User: The target is a type II toxin-antitoxin system HicA family toxin from Burkholderia cepacia: MKTKHARTLSAIYTKPTLGGIVFADIEALVVALGGSIHEGAGSRIAFELNGTRRYLHRPHPGKEAKRYQVEDVRDWFNEMGIKP

The starting binder is an 86-residue minibinder: GPEDDEDSPDADLRERYEAYRPVFERLISPEARRKYRIFLDVYRRYVGGRESAETKYRAVRRMQKLLNEIMRHNEEAREARRRAAA

Structure prediction before any mutation:
């Protein structure tokens, strides 16, 4: 796993939850882990990895993930055993 | 107004309600339908209300968790119907 993706994964697990993680970096991490990104109508997005899906929304107008989205991704990764 | 809504959890609440409504109106799983009713109750309780942004973002997170549970239950039911039809 490249250094950039390892930093994103570590940031997702940082407590208290960070507010500055760029959402696209989370998308890139999911792809780097072997997953895929599925776009739906509007801002709908689904991450798929290890046979599971997680439904989210791309943030707008900004590019940074909301803290609750980081927590949602952290929970999902934890369920799959993906840890820094 | 828009400036009042820039850090507005109401936009996040409405987004989840609106974006998934076409899917949630066609749920075939009784468990998914039950969770959808809870999802709607959370939405209705907090959208446009006077609660703090922190409280409303906690409600968004709850709606987000319910959304994923609803989708999971419904996909399981759709898969079961496909197997029974084969």
């Amino acid at each position: 796993m490249k250094t950039k993706h390892a930093r994103t994964l570590s940031a997702i697990y940082t407590k208290p939850t960070l507010g500055g993680i760029v959402f696209a970096d989370i998308e890139a991490l999911v792809v780097a882990l072997g997953g895929s990104i599925h776009e739906g109508a509007g801002s709908r997005i689904a991450f798929e990895l290890n046979g599971t899906r997680r439904y989210l929304h791309r943030p707008h107008p900004g590019k940074e993930a909301k803290r609750y989205q980081v927590e949602d991704v952290r929970d999902w990764f934890n369920e799959m055993g993906i840890k820094p | 107004g828009p400036e009042d809504d820039e850090d507005s959890p109401d936009a996040d609440l409405r987004e989840r309600y609106e974006a998934y409504r076409p899917v949630f109106e066609r749920l075939i799983s009784p468990e998914a339908r039950r969770k959808y009713r809870i999802f709607l109750d959370v939405y209705r309780r907090y959208v446009g209300g006077r609660e703090s942004a922190e409280t409303k973002y906690r409600a968004v997170r709850r709606m987000q968790k319910l959304l994923n549970e609803i989708m999971r239950h419904n996909e399981e039911a759709r898969e079961a119907r496909r197997r029974a039809a084969a």

Where do they meet?

Expert: The binder's first and third helices cover the target's strand residues Arg44, Tyr55 and His57, loop residue Lys66, and the helix bearing Tyr68. All structures and outcomes here are a model's predictions, plausible but untested.

User: If the binder carries Glu3→Asp, does binding get stronger?

Expert: No, predicted binding stays about the same. Neither side chain makes lasting contact with the target from this loop, and the starting design remains the baseline.

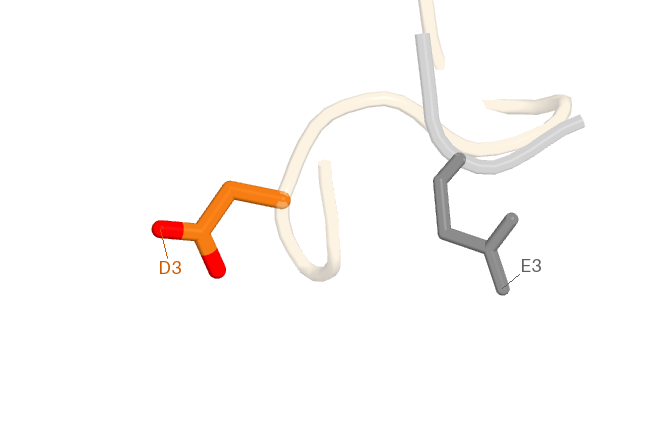
Glu3→Asp, with the old binder overlaid on the new pose and no target residue nearby; close-ups show old side chains gray, new ones orange and target residues blue. Each close-up shows one of several predicted models, with close polar atoms joined by dashes; the text goes by what most predictions agree on, which may be fewer bonds.

User: How does predicted affinity change with Arg61→Glu?

Expert: It falls. In the third helix, arginine forms salt bridges with target Glu71 and Asp75. Glutamate loses both and puts negative charge beside Glu71, which probably repels it. Arg61 stays.

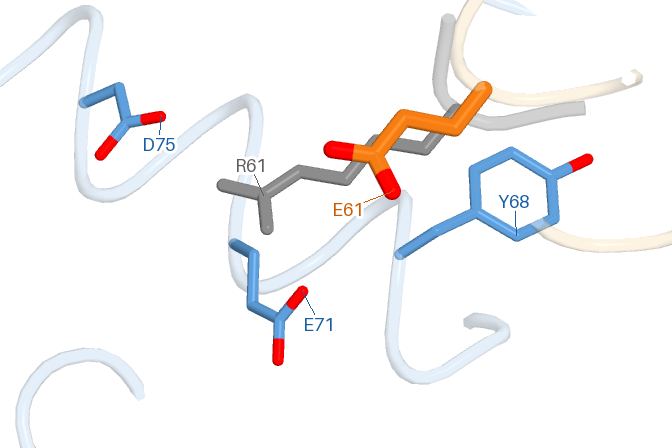
Arg61→Glu with target Tyr68, Glu71 and Asp75.

User: Is Glu15→Tyr, in the first helix, a gain or a loss?

Expert: A predicted loss. Tyrosine keeps contact with target Ser43 and His57 but loses His60, and the binder's Asp12 stops hydrogen bonding to target Tyr68. Those losses may outweigh new hydrogen bonds elsewhere, so Glu15 stays.

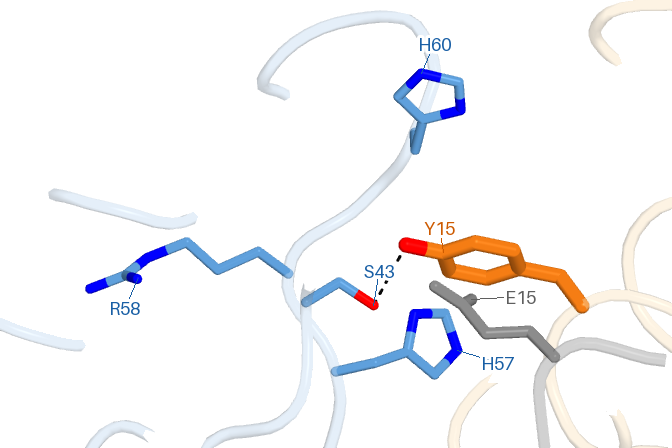
Glu15→Tyr with target Ser43, His57, Arg58 and His60.

User: Does the Arg16→Tyr variant bind less well than the baseline?

Expert: No, it is predicted to bind better and becomes the baseline. Tyrosine still rests against target His57 and Tyr68, though without arginine's hydrogen bond to Tyr68. Binder Ala19 and Tyr20 gain hydrogen bonds to the target's strands, so an uncharged ring may seat the helix better.

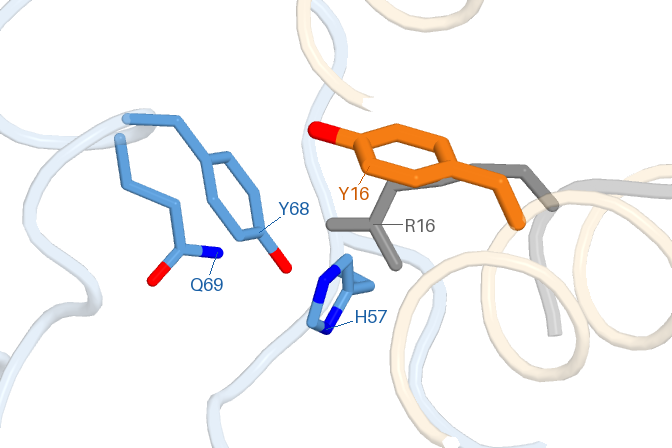
Arg16→Tyr with target His57, Tyr68 and Gln69.

User: Would Asp12→Leu strengthen binding?

Expert: No, predicted binding weakens sharply. Leucine touches target Lys66 and Tyr68 but cannot replace aspartate's salt bridge to the former or hydrogen bond to the latter. Those bonds seem important in this baseline, which keeps Asp12.

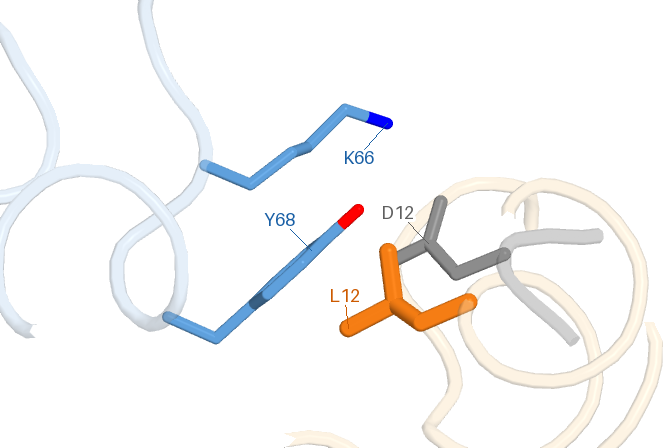
Asp12→Leu with target Lys66 and Tyr68.

User: What does Tyr20→Trp do to predicted affinity?

Expert: It holds steady. Tryptophan still lies against target Arg44 and Tyr55 but gives up tyrosine's hydrogen bonds to the backbone of Ile45 and Leu56. Its broader ring may compensate. Tyr20 stays.

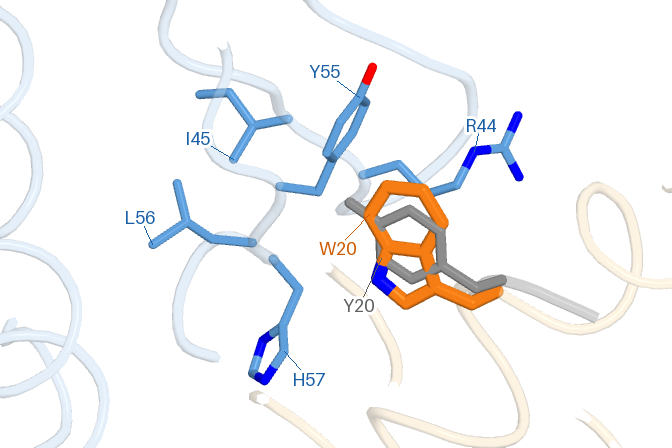
Tyr20→Trp with target Arg44, Ile45, Tyr55, Leu56 and His57.

User: Gain or loss for Asn68→Trp, in the third helix?

Expert: A large predicted loss, so it is dropped. Asparagine fits against target Arg54 and Tyr55 and hydrogen bonds to Tyr55's backbone. The variant has no reliable pose, so crowding by tryptophan is only a guess.

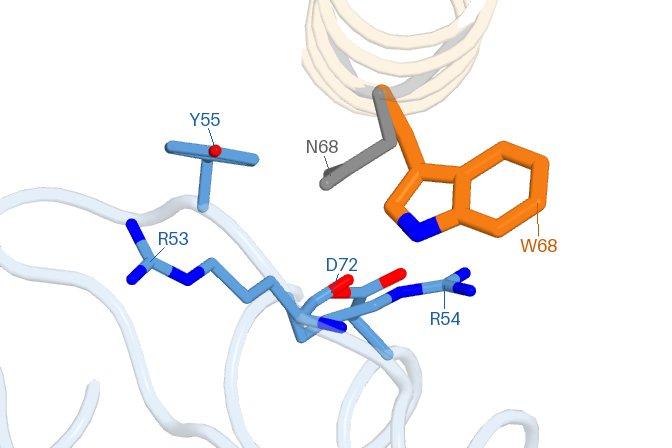
Asn68→Trp overlaid on the earlier pose, with target Arg53, Arg54, Tyr55 and Asp72.

User: Does Leu67→Tyr bind less well than the baseline?

Expert: Yes, far less well in the model. Both side chains touch target Tyr55, but binder Ala19 and Tyr20 lose hydrogen bonds to target Arg44 and Ile45. The larger ring may displace the first helix. Leu67 stays.

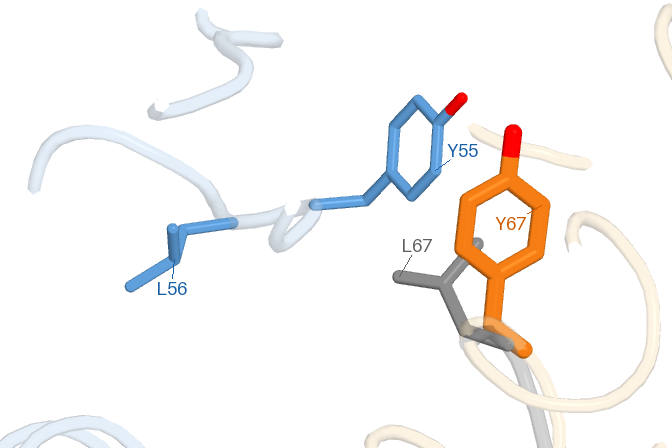
Leu67→Tyr with target Tyr55 and Leu56.

User: With Asn68→Lys, is binding stronger?

Expert: No, it is predicted to be much weaker, again without a trustworthy pose. Like tryptophan, lysine probably cannot reproduce the short amide's fit against the backbone of target Tyr55. Asn68 stays.

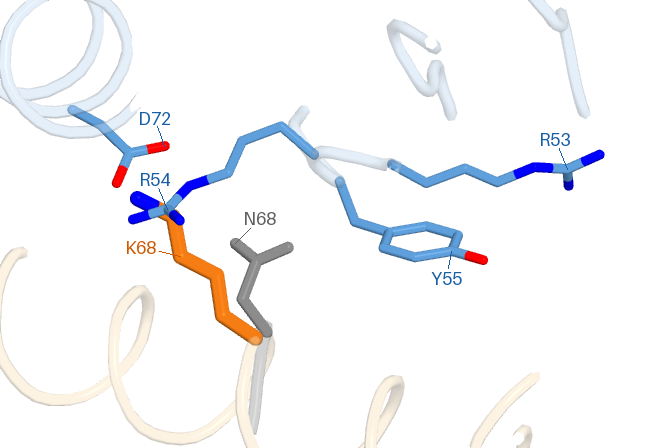
Asn68→Lys overlaid on the earlier pose, with target Arg53, Arg54, Tyr55 and Asp72.

User: Describe the effect of Glu75→Asp on predicted affinity.

Expert: It rises. This third-helix glutamate only grazes target Tyr55, whereas aspartate hydrogen bonds to it. The shorter side chain apparently places the same charge better. The mutation joins the baseline.

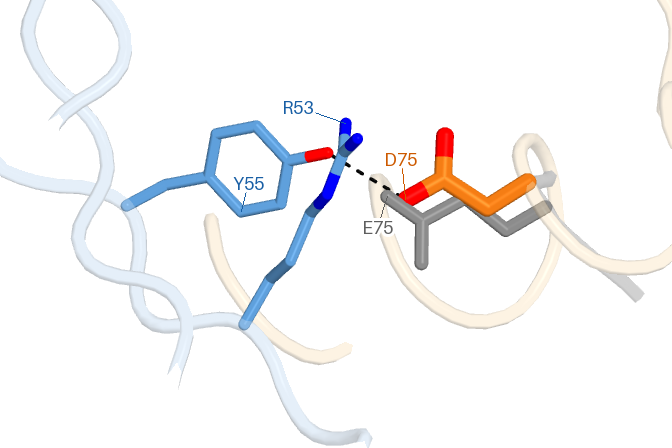
Glu75→Asp with target Arg53 and Tyr55.

User: On this baseline, is Tyr20→Trp a gain or a loss?

Expert: Neither, by prediction. Tryptophan again keeps contact with target Arg44 and Tyr55 while losing the backbone hydrogen bonds. Tyr20 remains.

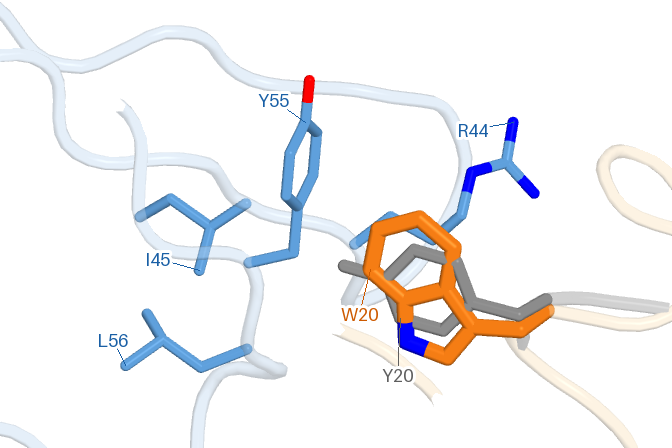
Tyr20→Trp with target Arg44, Ile45, Tyr55 and Leu56.

User: Does Tyr16→Ile leave binding weaker than the baseline?

Expert: No, predicted binding improves, and this becomes the baseline. Isoleucine lets go of target His57 but stays against Tyr68. Binder Asn68 gains a hydrogen bond to target Asp72, while binder Asp12 loses its bond to Tyr68. A compact hydrophobic group may fit best here, though the contacts alone don't settle why.

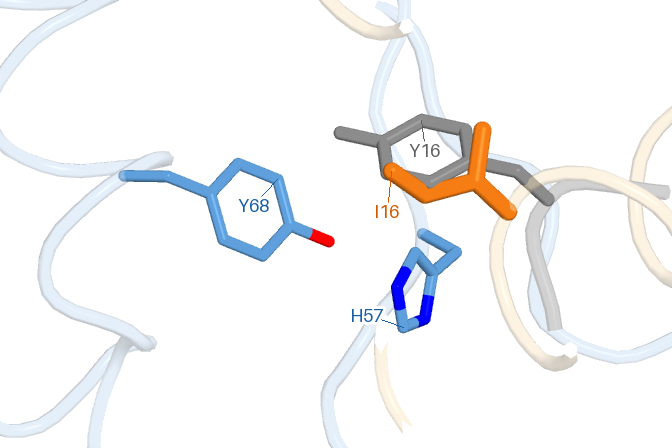
Tyr16→Ile with target His57 and Tyr68.

User: Would Asp12→Leu make binding stronger now?

Expert: No, predicted binding is about unchanged, unlike the earlier sharp drop. Leucine still forfeits the salt bridge to target Lys66, but aspartate's hydrogen bond to target Tyr68 is already gone, perhaps leaving less to lose. Asp12 stays.

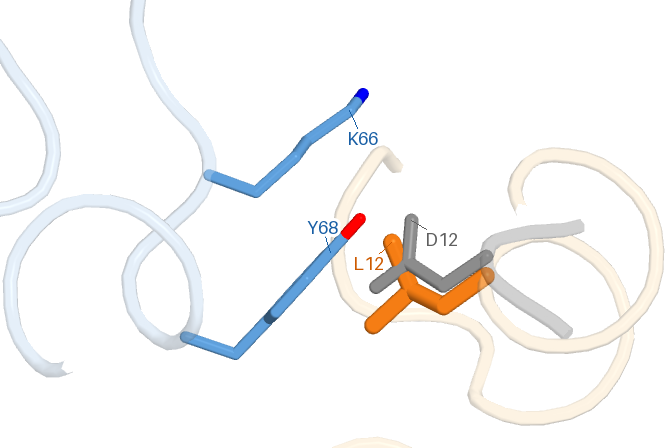
Asp12→Leu with target Lys66 and Tyr68.

User: What happens to predicted affinity with Glu6→Arg?

Expert: It barely moves. This loop residue hydrogen bonds to target Lys66 through its own backbone, which probably explains why reversing the charge is tolerated. Glu6 stays.

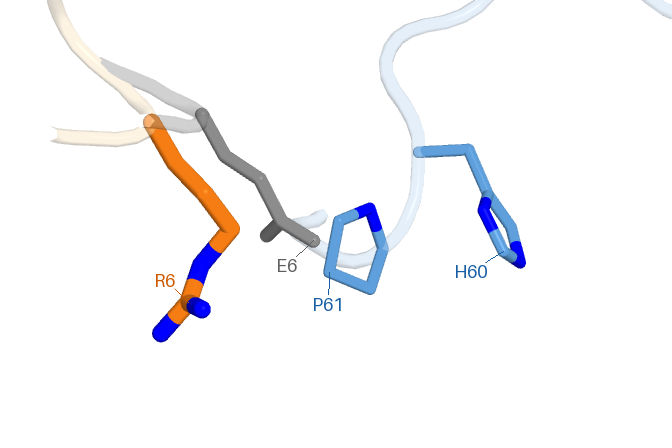
Glu6→Arg with target His60 and Pro61.

User: Is Arg61→Leu a gain or a loss?

Expert: Neither, in the model. Leucine trades the salt bridge with target Glu71 for packing against Tyr68 and Glu71. Together with the glutamate result, this suggests that avoiding negative charge matters more than keeping positive charge. Arg61 stays.

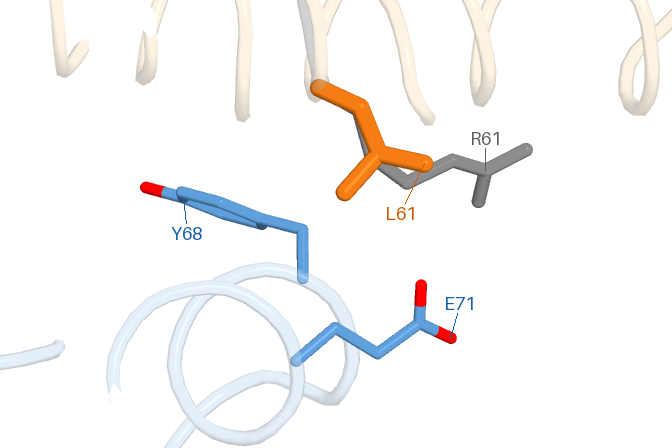
Arg61→Leu with target Tyr68 and Glu71.

User: Does the Asp12→Trp variant bind less well?

Expert: No, about as well, by prediction. Tryptophan lies against target Lys66 and Tyr68 without the salt bridge, and binder Tyr57 regains contact with Tyr68, possibly compensating. The baseline is unchanged.

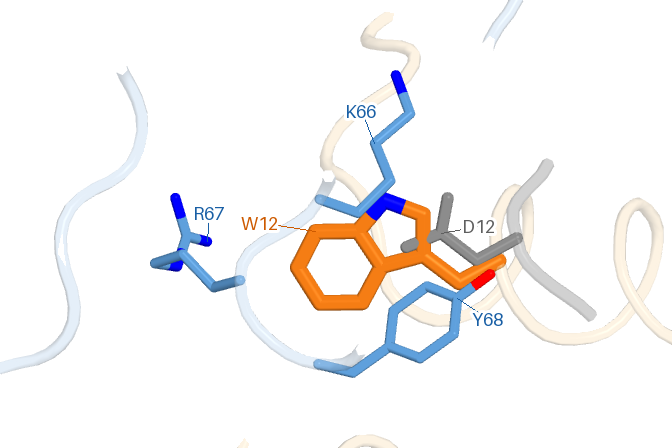
Asp12→Trp with target Lys66, Arg67 and Tyr68.

User: If the binder carries Lys65→His, does it bind more tightly?

Expert: No, predicted binding is similar. Lysine now only brushes the target's Asp75, and histidine makes no lasting contact, so little seems at stake. Lys65 stays.

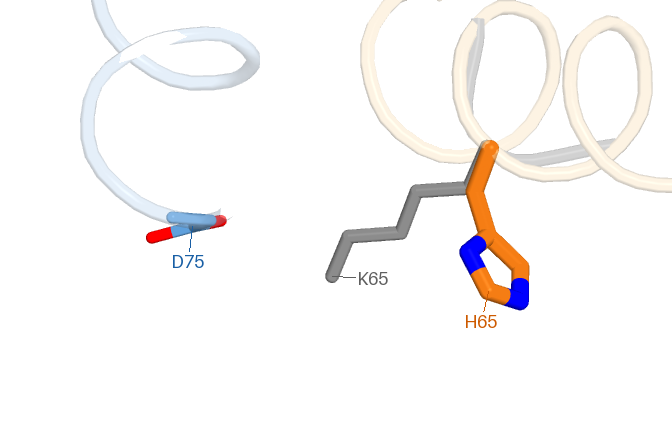
Lys65→His with the target's Asp75.

User: How does predicted affinity respond to Asp7→Ser?

Expert: It stays level. Serine loses this loop's salt bridge to target Lys66, which may be dispensable because binder Asp12 also pairs with that lysine. Asp7 stays.

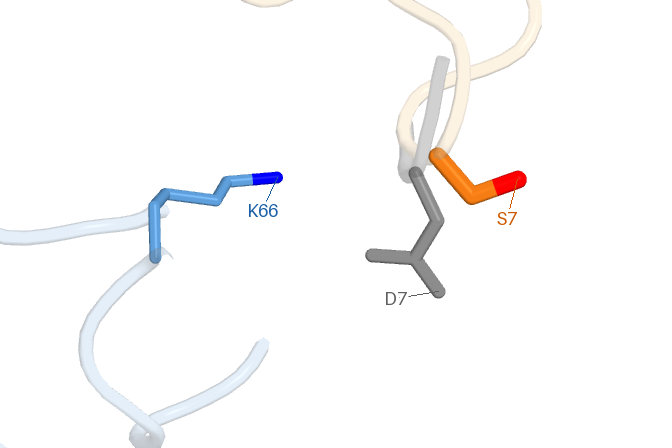
Asp7→Ser with target Lys66.

User: Gain or loss for Tyr20→Val?

Expert: A predicted loss. Valine gives up both the packing on target Arg44, Tyr55 and Leu56 and the backbone hydrogen bonds. Since tryptophan is tolerated, a large ring seems to be what matters. Tyr20 stays.

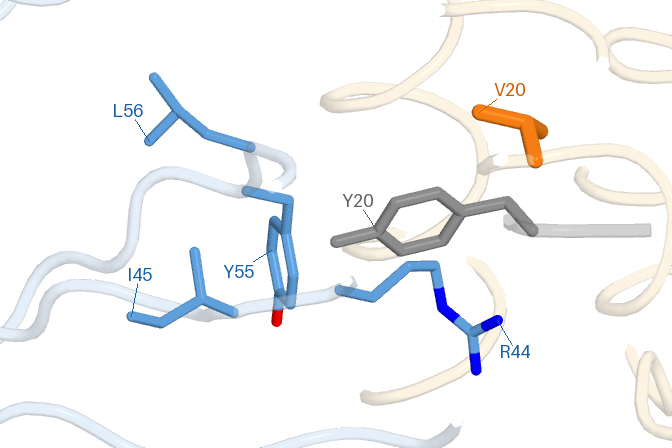
Tyr20→Val with target Arg44, Ile45, Tyr55 and Leu56.

User: Which design is best overall?

Expert: The one carrying Arg16→Ile, reached through tyrosine, and Glu75→Asp. It is predicted to bind far better than the start, with a confidently modelled interface: GPEDDEDSPDADLREIYEAYRPVFERLISPEARRKYRIFLDVYRRYVGGRESAETKYRAVRRMQKLLNEIMRHNDEAREARRRAAA

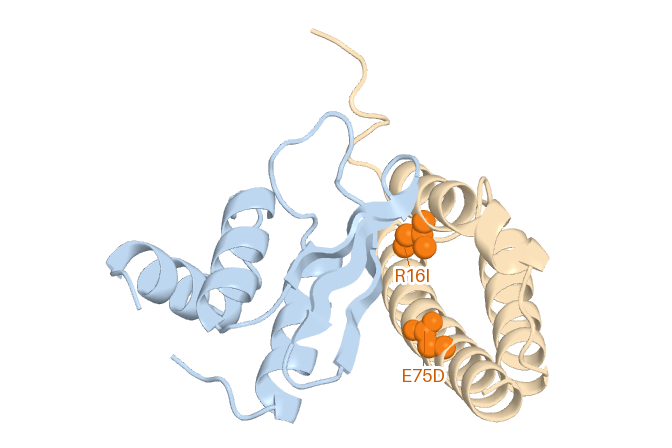
The final complex, target pale blue and binder pale orange, with side chains that differ from the start as orange spheres.

User: What does this target want from a binder?

Expert: The predictions favor a close fit around two target tyrosines. At Tyr55, they favor the binder's short amide Asn68 bonding to the backbone, Leu67 packing alongside, and Asp75 supplying a hydrogen bond. Binder position 20 needs a large aromatic against target Arg44 and Tyr55. At target Tyr68, binder position 16 does best with hydrophobic isoleucine, followed by tyrosine, then arginine.

They disfavor tryptophan or lysine at binder position 68, tyrosine at 67 or 15, valine at 20, and negative charge at 61 beside target Glu71. The mutations at binder positions 3, 6, 7 and 65 matter little. Aspartate is the safer choice at 12, where the predicted cost of replacing it depends on the rest of the design.